Client: How does a binder grip a surface crowded with acidic side chains, yet also offering an exposed strand edge and hydrophobic patches? That is the problem posed by the OCT domain of the GTPase Obg from Streptomyces avermitilis.

The target sequence is: PKAVDDAGFTVVLEEDGLYRVRGEKPERWVRQTDFNNDEAVGYLADRLNRLGVETELMKAGARAGDGVAIGPEDNAVVFDWEP

The starting minibinder, of 80 residues, is: NTHGGEFLTVQRKKNSRVLNIHLTNGYIVEVEIIDGAETPEQILRRIRAALRKKADPALVERSMRNARLYVYSMDRAARQ

In silico complex, binder last:
């Protein structure tokens, strides 16, 4: 996985099957997103893909429908991946 | 479209965390989980009950998938 620093993120498959994404940018972008606004959620999705999150999820073994979390257990978003 | 279907967000409070479950029918269901008060199974039962107030049985079960993943991940982290 990439180092977690100014520009990086990691993808880790947890024992229970959840793919967890950690990194300064993904986590900041999640905090900045109004999840009641569909346009804002779409924008977040686009930014994550441009950063390479989709590619790294595929490398880690994720498939359509797998659960993905961005952020730590107590401050995260969890969704079904739809590449 | 990097997100599909239902999703949930989690935010930390002092002695708890708050789940906001965003349903595809447009409702948002909020559930607060008090630190150390419940087993995963008790938490999931409460989440299912809250979802039943806003969704039909099929939507409830779809939404429970991510809730289950989260709750067991949370439980594992707490034991580590």
């Amino acid at each position: 996985p990439k180092a977690v620093d100014d520009a990086g993120f990691t993808v880790v498959l947890e024992e229970d099957g959840l793919y967890r994404v950690r990194g300064e940018k993904p986590e900041r972008w999640v905090r900045q997103t109004d999840f009641n606004n569909d346009e804002a959620v779409g924008y977040l999705a686009d930014r994550l893909n441009r950063l390479g999150v989709e590619t790294e999820l595929m490398k880690a073994g994720a498939r359509a429908g797998d659960g993905v979390a961005i952020g730590p257990e107590d401050n995260a978003v969890v969704f079904d991946w739809e590449p | 479209n990097t997100h599909g279907g239902e999703f949930l967000t989690v935010q930390r409070k002092k002695n708890s965390r708050v789940l906001n479950i965003h349903l595809t029918n447009g409702y948002i269901v909020e559930v607060e989980i008090i630190d150390g008060a419940e087993t995963p199974e008790q938490i999931l039962r409460r989440i299912r009950a809250a979802l039943r107030k806003k969704a039909d049985p099929a939507l409830v079960e779809r939404s429970m998938r991510n809730a289950r993943l989260y709750v067991y991940s949370m439980d594992r982290a707490a034991r580590q």

Consultant: Every structure and binding outcome here is computed, not measured. The binder's first strand pairs with the backbone of target D74, A76 and V78, while its second helix reaches target E14, E15, E73 and D80.

Client: The first trial combines T2L, F7V, Y70N and S73H in the binder. What happens?

Consultant: The set is predicted to be very damaging. Originally, binder F7 rests against target F35 and F79, Y70 hydrogen-bonds to the target E73 backbone, and S73 to target E14 and R20; T2 only grazes the surface. The variant has no reliable placement, and no single replacement can be blamed.

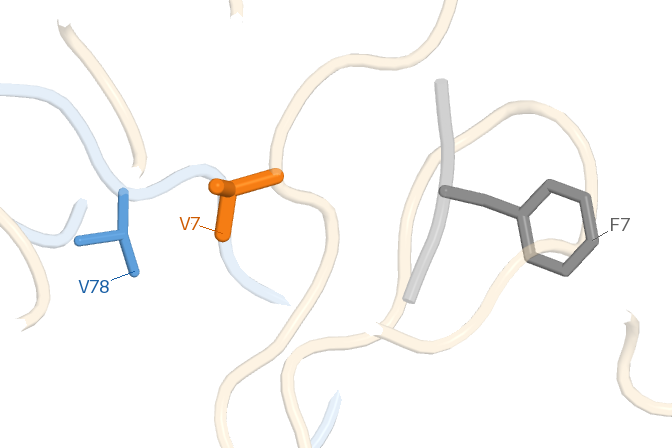
F7V near target V78, with the old binder laid onto the new pose, the old side chain gray, the new one orange and target residues blue. Throughout, dashed lines are the polar contacts of just the one model drawn; the description keeps to bonds found in a majority of the models.

Client: And F7H alone, in the first strand?

Consultant: The modelled interaction gets weaker. Histidine keeps target F79 but loses F35, as does binder H22, and binder R12 loses its salt bridge to target D74. A smaller, more polar ring probably suits this aromatic patch less well.

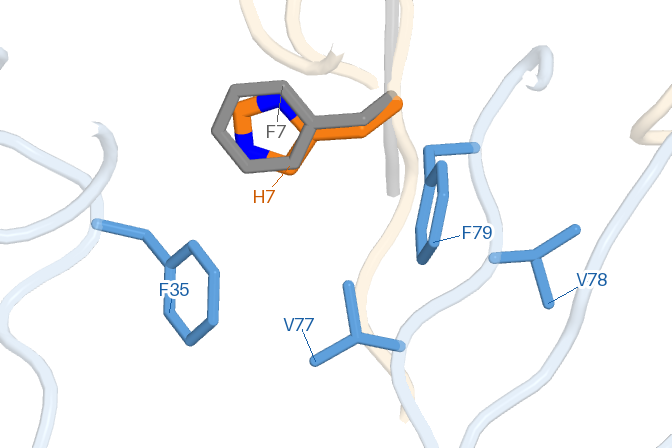
F7H beside target F35, V77, V78 and F79.

Client: What about Q11R, N66A, S73K and R76Y?

Consultant: They are predicted to diminish binding sharply. Binder Q11 is peripheral, but the helix replacements remove side chains that bond to the target: N66 to D80, S73 to E14 and R20, and R76 to E15. Losing them together may explain why no dependable complex emerges.

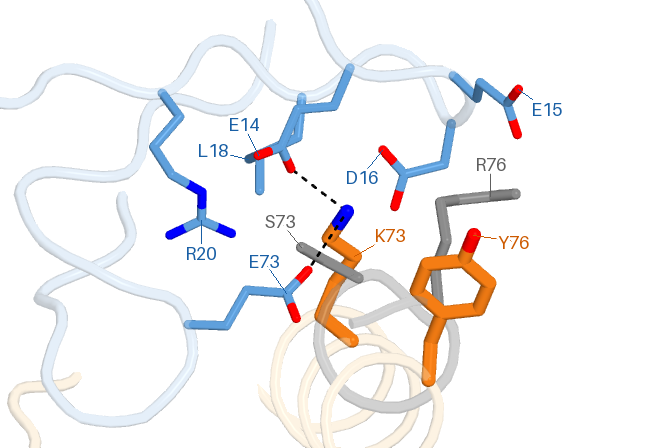
S73K and R76Y among target E14, E15, D16, L18, R20 and E73.

Client: How does V10T fare in the first strand?

Consultant: It is a far poorer predicted binder. Valine lies against target D74. Threonine keeps the backbone pairing with target A76 and adds hydrogen bonds to the N75 and A76 backbones, but the D74 packing goes, along with binder R12's salt bridge and the contacts of binder T9 and H22 with target F35. Since the shapes are similar, polarity is the likely problem.

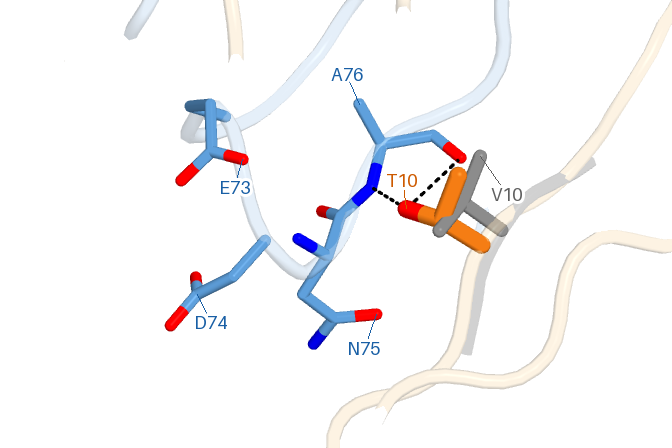
V10T beside target E73, D74, N75 and A76.

Client: And H3W with F7L?

Consultant: The pair is predicted to be very harmful. Binder H3, in the opening loop, normally touches target V41, and F7 meets the target's phenylalanines. Added loop bulk or the lost aromatic ring could be responsible, but the new arrangement is too uncertain to tell.

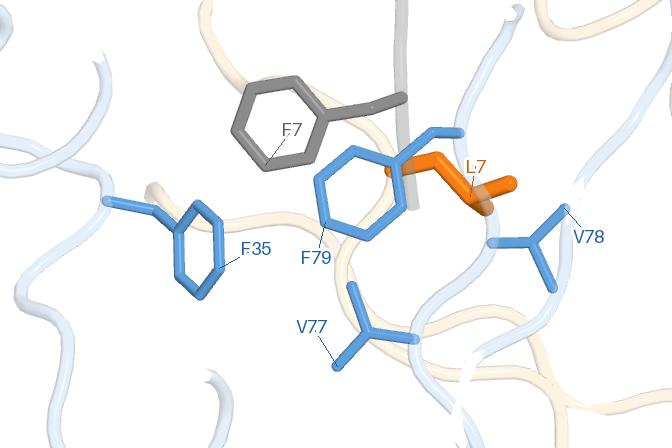
F7L near target F35, V77, V78 and F79.

Client: What do V10L and R12K do?

Consultant: The modelled interaction gets much weaker, with no trustworthy docking. Both original residues pair with the target backbone and lean on target D74. Leucine keeps the hydrophobicity and lysine the charge, so shape may matter at one or both positions.

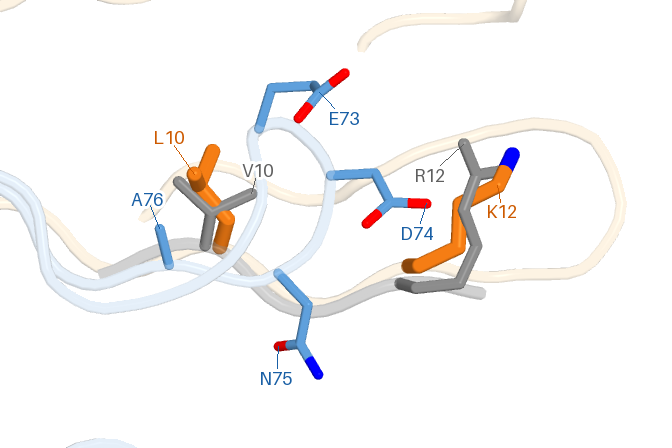
V10L and R12K beside target E73, D74, N75 and A76.

Client: What about Y72H, in the second helix?

Consultant: It is predicted to be advantageous, and becomes the current lead. Tyrosine only brushes target D16, whereas histidine settles against it, and binder V10 gains contact with target N75 and A76. The smaller polar ring may fit better beside this acidic loop.

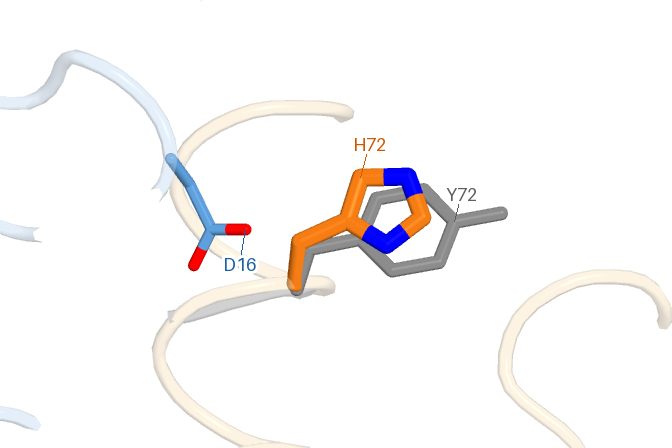
Y72H next to target D16.

Client: On that background, how do N1L and L8I fare?

Consultant: They are predicted to boost binding, and both carry forward. Binder N1 has no steady partner, but leucine reaches target V41, L44 and F79. I8 keeps the backbone bond to target V78 while losing the packing there. Covering the hydrophobic patch with L1 is a plausible explanation, though neither replacement is tested alone.

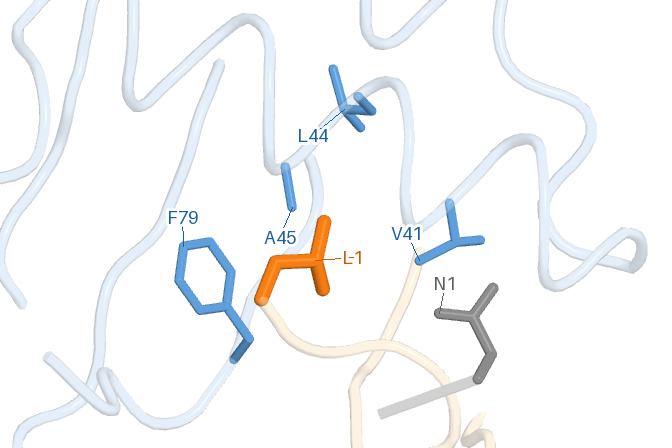
N1L near target V41, L44, A45 and F79, with the old binder laid onto the new pose.

Client: And T2K, T9V, R17Y and H72A?

Consultant: This is a poorer predicted binder than the current lead. Binder K2 gains a salt bridge to target E82, but replacing R17, on the second strand, removes one to target E73. V9 and A72 still touch target F35 and D16, respectively. The exchange of bridges may be unfavorable.

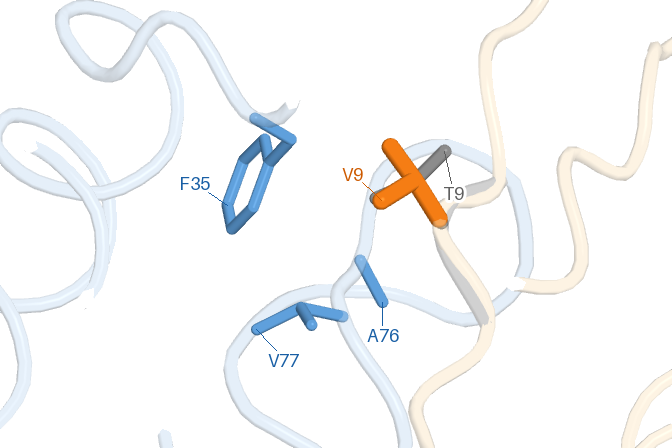
T9V beside target F35, A76 and V77.

Client: What happens with V10L and R76N?

Consultant: They are predicted to be severely damaging, leaving no credible placement. In the current lead, binder R76 bridges to target E14 and D16, which neutral asparagine cannot do. Leucine may also fit poorly where V10 meets target D74, though neither trial containing V10L isolates it.

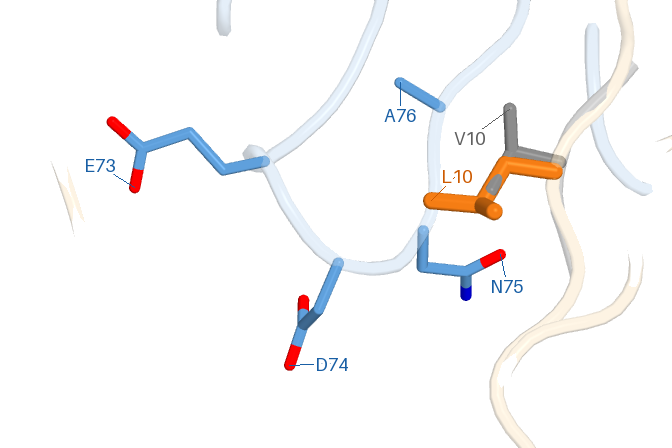
V10L near target E73, D74, N75 and A76.

Client: How about T2R with L69K?

Consultant: The modelled interaction gets weaker. Binder R2 adds a salt bridge to target E82. On the second helix, L69 covers target G17 and L18, while lysine retains only L18 and finds no charged partner. Binder H22 also loses target F35. Extra positive charge is apparently not enough, even on an acidic target.

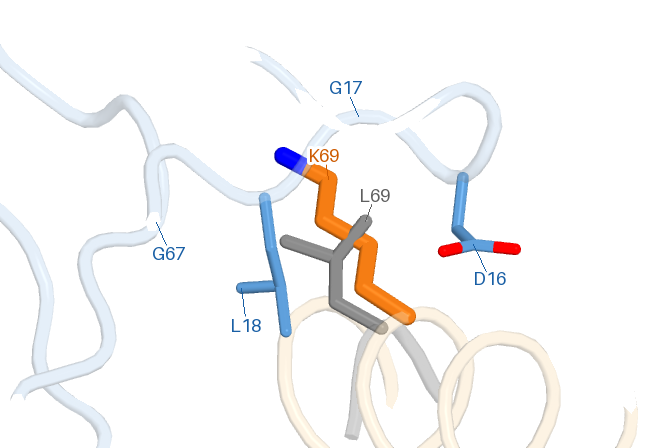
L69K among target D16, G17, L18 and G67.

Client: And T2R, F7M, R12E and R65M together?

Consultant: They are predicted to diminish binding greatly, and the complex becomes uncertain. Binder F7's ring is gone, M65 cannot reproduce arginine's bridges to target D66 and D80, and E12 puts a negative charge where arginine pairs with target D74. Any of these could contribute.

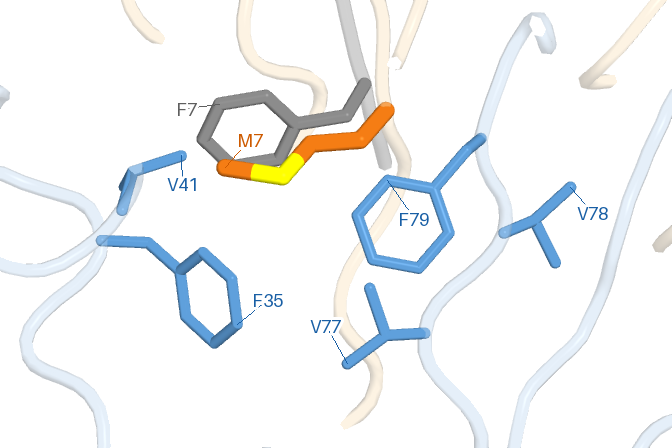
F7M near target F35, V41, V77, V78 and F79.

Client: What about T2R, H3A, R17V and L69K?

Consultant: The combination is predicted to be harmful. Binder R2 again bridges to target E82, but A3 loses a hydrogen bond to target D38, V17 loses the target E73 bridge, and K69 keeps only target G17. Packing on target F35 and F79 also thins, so the losses may outweigh the gains.

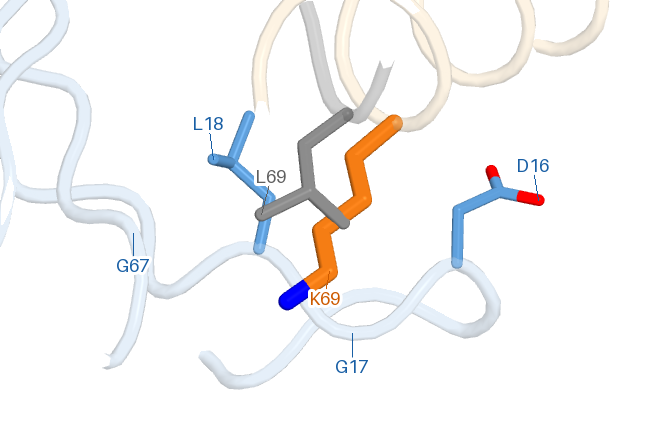
L69K beside target D16, G17, L18 and G67.

Client: How do H3N and I8M compare?

Consultant: They are predicted to be tolerated, with about the same result, so the current lead stays. Binder N3 touches target D38 without histidine's hydrogen bond, while M8 keeps the backbone pairing with target V78 and adds packing. That pairing seems to accept several hydrophobic side chains.

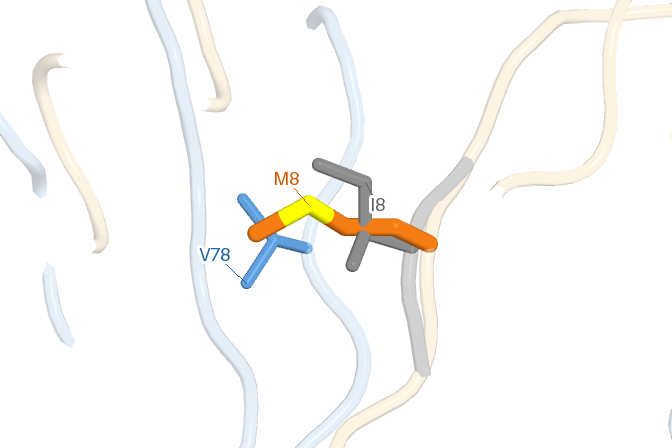
I8M next to target V78.

Client: And H3G, E6L, T9V and R17V?

Consultant: These are predicted to be harmless, but are not kept. Binder G3 trades target D38 for a backbone bond to D80, L6 remains peripheral, and V9 retains target F35. V17 gives up the target E73 bridge and touches D74, while binder L1 shifts toward target A45, L48 and E54. Gains and losses may cancel.

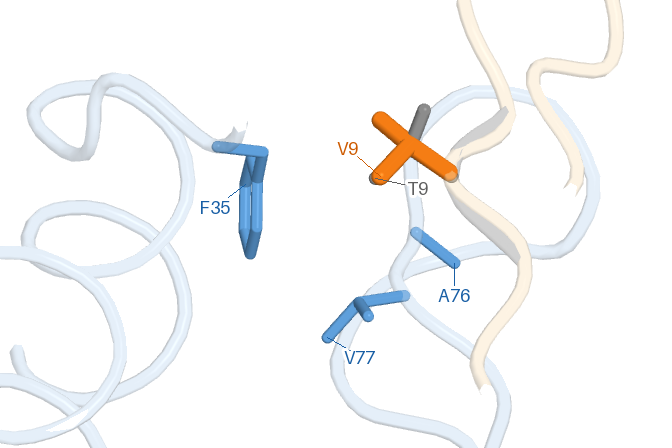
T9V near target F35, A76 and V77.

Client: What does R17V do by itself?

Consultant: It is predicted to diminish binding. The salt bridge to target E73 disappears, and valine scarcely reaches target D74. This suggests that the bridge is useful and that the accompanying replacements compensate in the previous trial.

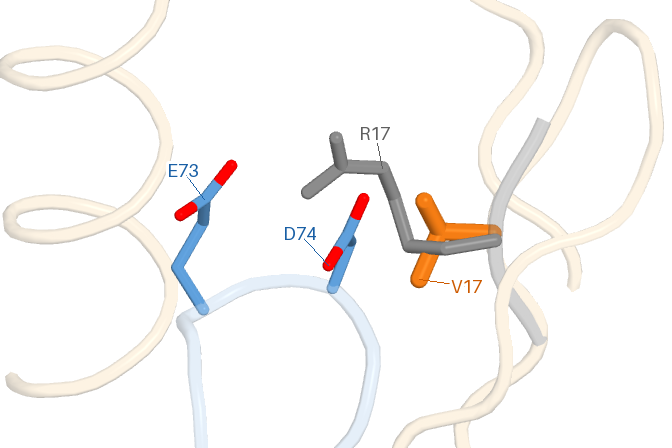
R17V beside target E73 and D74.

Client: What about T9V, N66L, L69K and H72D?

Consultant: The set is predicted to be helpful, and becomes the current lead. Binder L66 gives up asparagine's hydrogen bond to target D80 and lies against target V78 and F79. K69 now bridges to that D80 and bonds to the target G65 backbone, a contact binder R65 loses. V9 keeps target F35, and D72 hardly meets target D16. Perhaps L66 frees D80 for lysine, which lacks an acidic partner in its earlier trials, but no replacement can take sole credit.

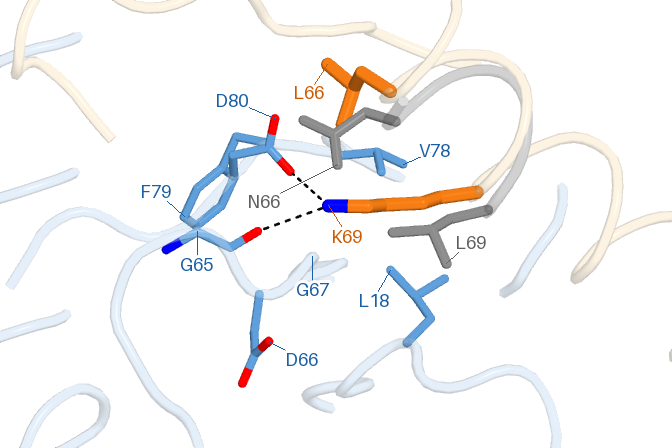
L69K and N66L among target L18, G65, D66, G67, V78, F79 and D80.

Client: Which design is best overall?

Consultant: That one, a far better predicted binder than the start. It carries N1L, L8I, T9V, N66L, L69K and Y72D.

Its sequence is: LTHGGEFIVVQRKKNSRVLNIHLTNGYIVEVEIIDGAETPEQILRRIRAALRKKADPALVERSMRLARKYVDSMDRAARQ

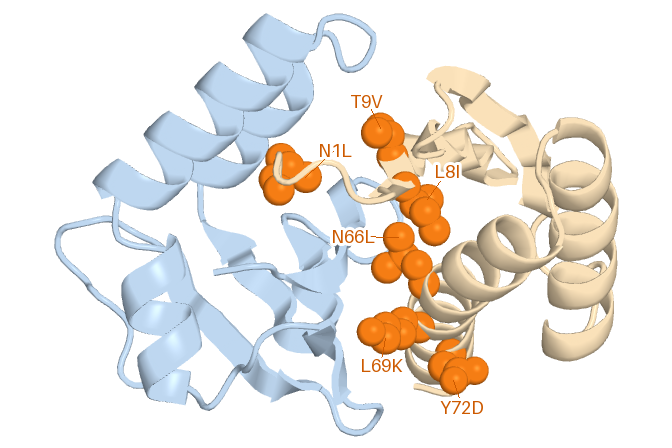
The whole final complex, with the target pale blue, the binder pale orange and side chains that differ from the start as orange spheres.

Client: So what does this target want from a binder?

Consultant: The predictions favor a strand whose positions 8, 10 and 12 pair with the backbone of target V78, A76 and D74, with valine at 10 and arginine at 12. They favor hydrophobic cover nearby: binder F7, supported by V9 and H22, on target F35; L1 on target V41, L44 and F79; and L66 on target V78 and F79.

Positive charges do best with a specific partner: binder R12, R17, K69 and R76 meet target D74, E73, D80 and E15, respectively, while binder Y70 and S73 supply hydrogen bonds. Binder positions 3, 8, 9 and 72 allow some variety. The predictions argue against replacing F7, making position 10 polar or larger, or removing R17 without compensation. They give no support to a basic residue at position 2, even when it forms a salt bridge.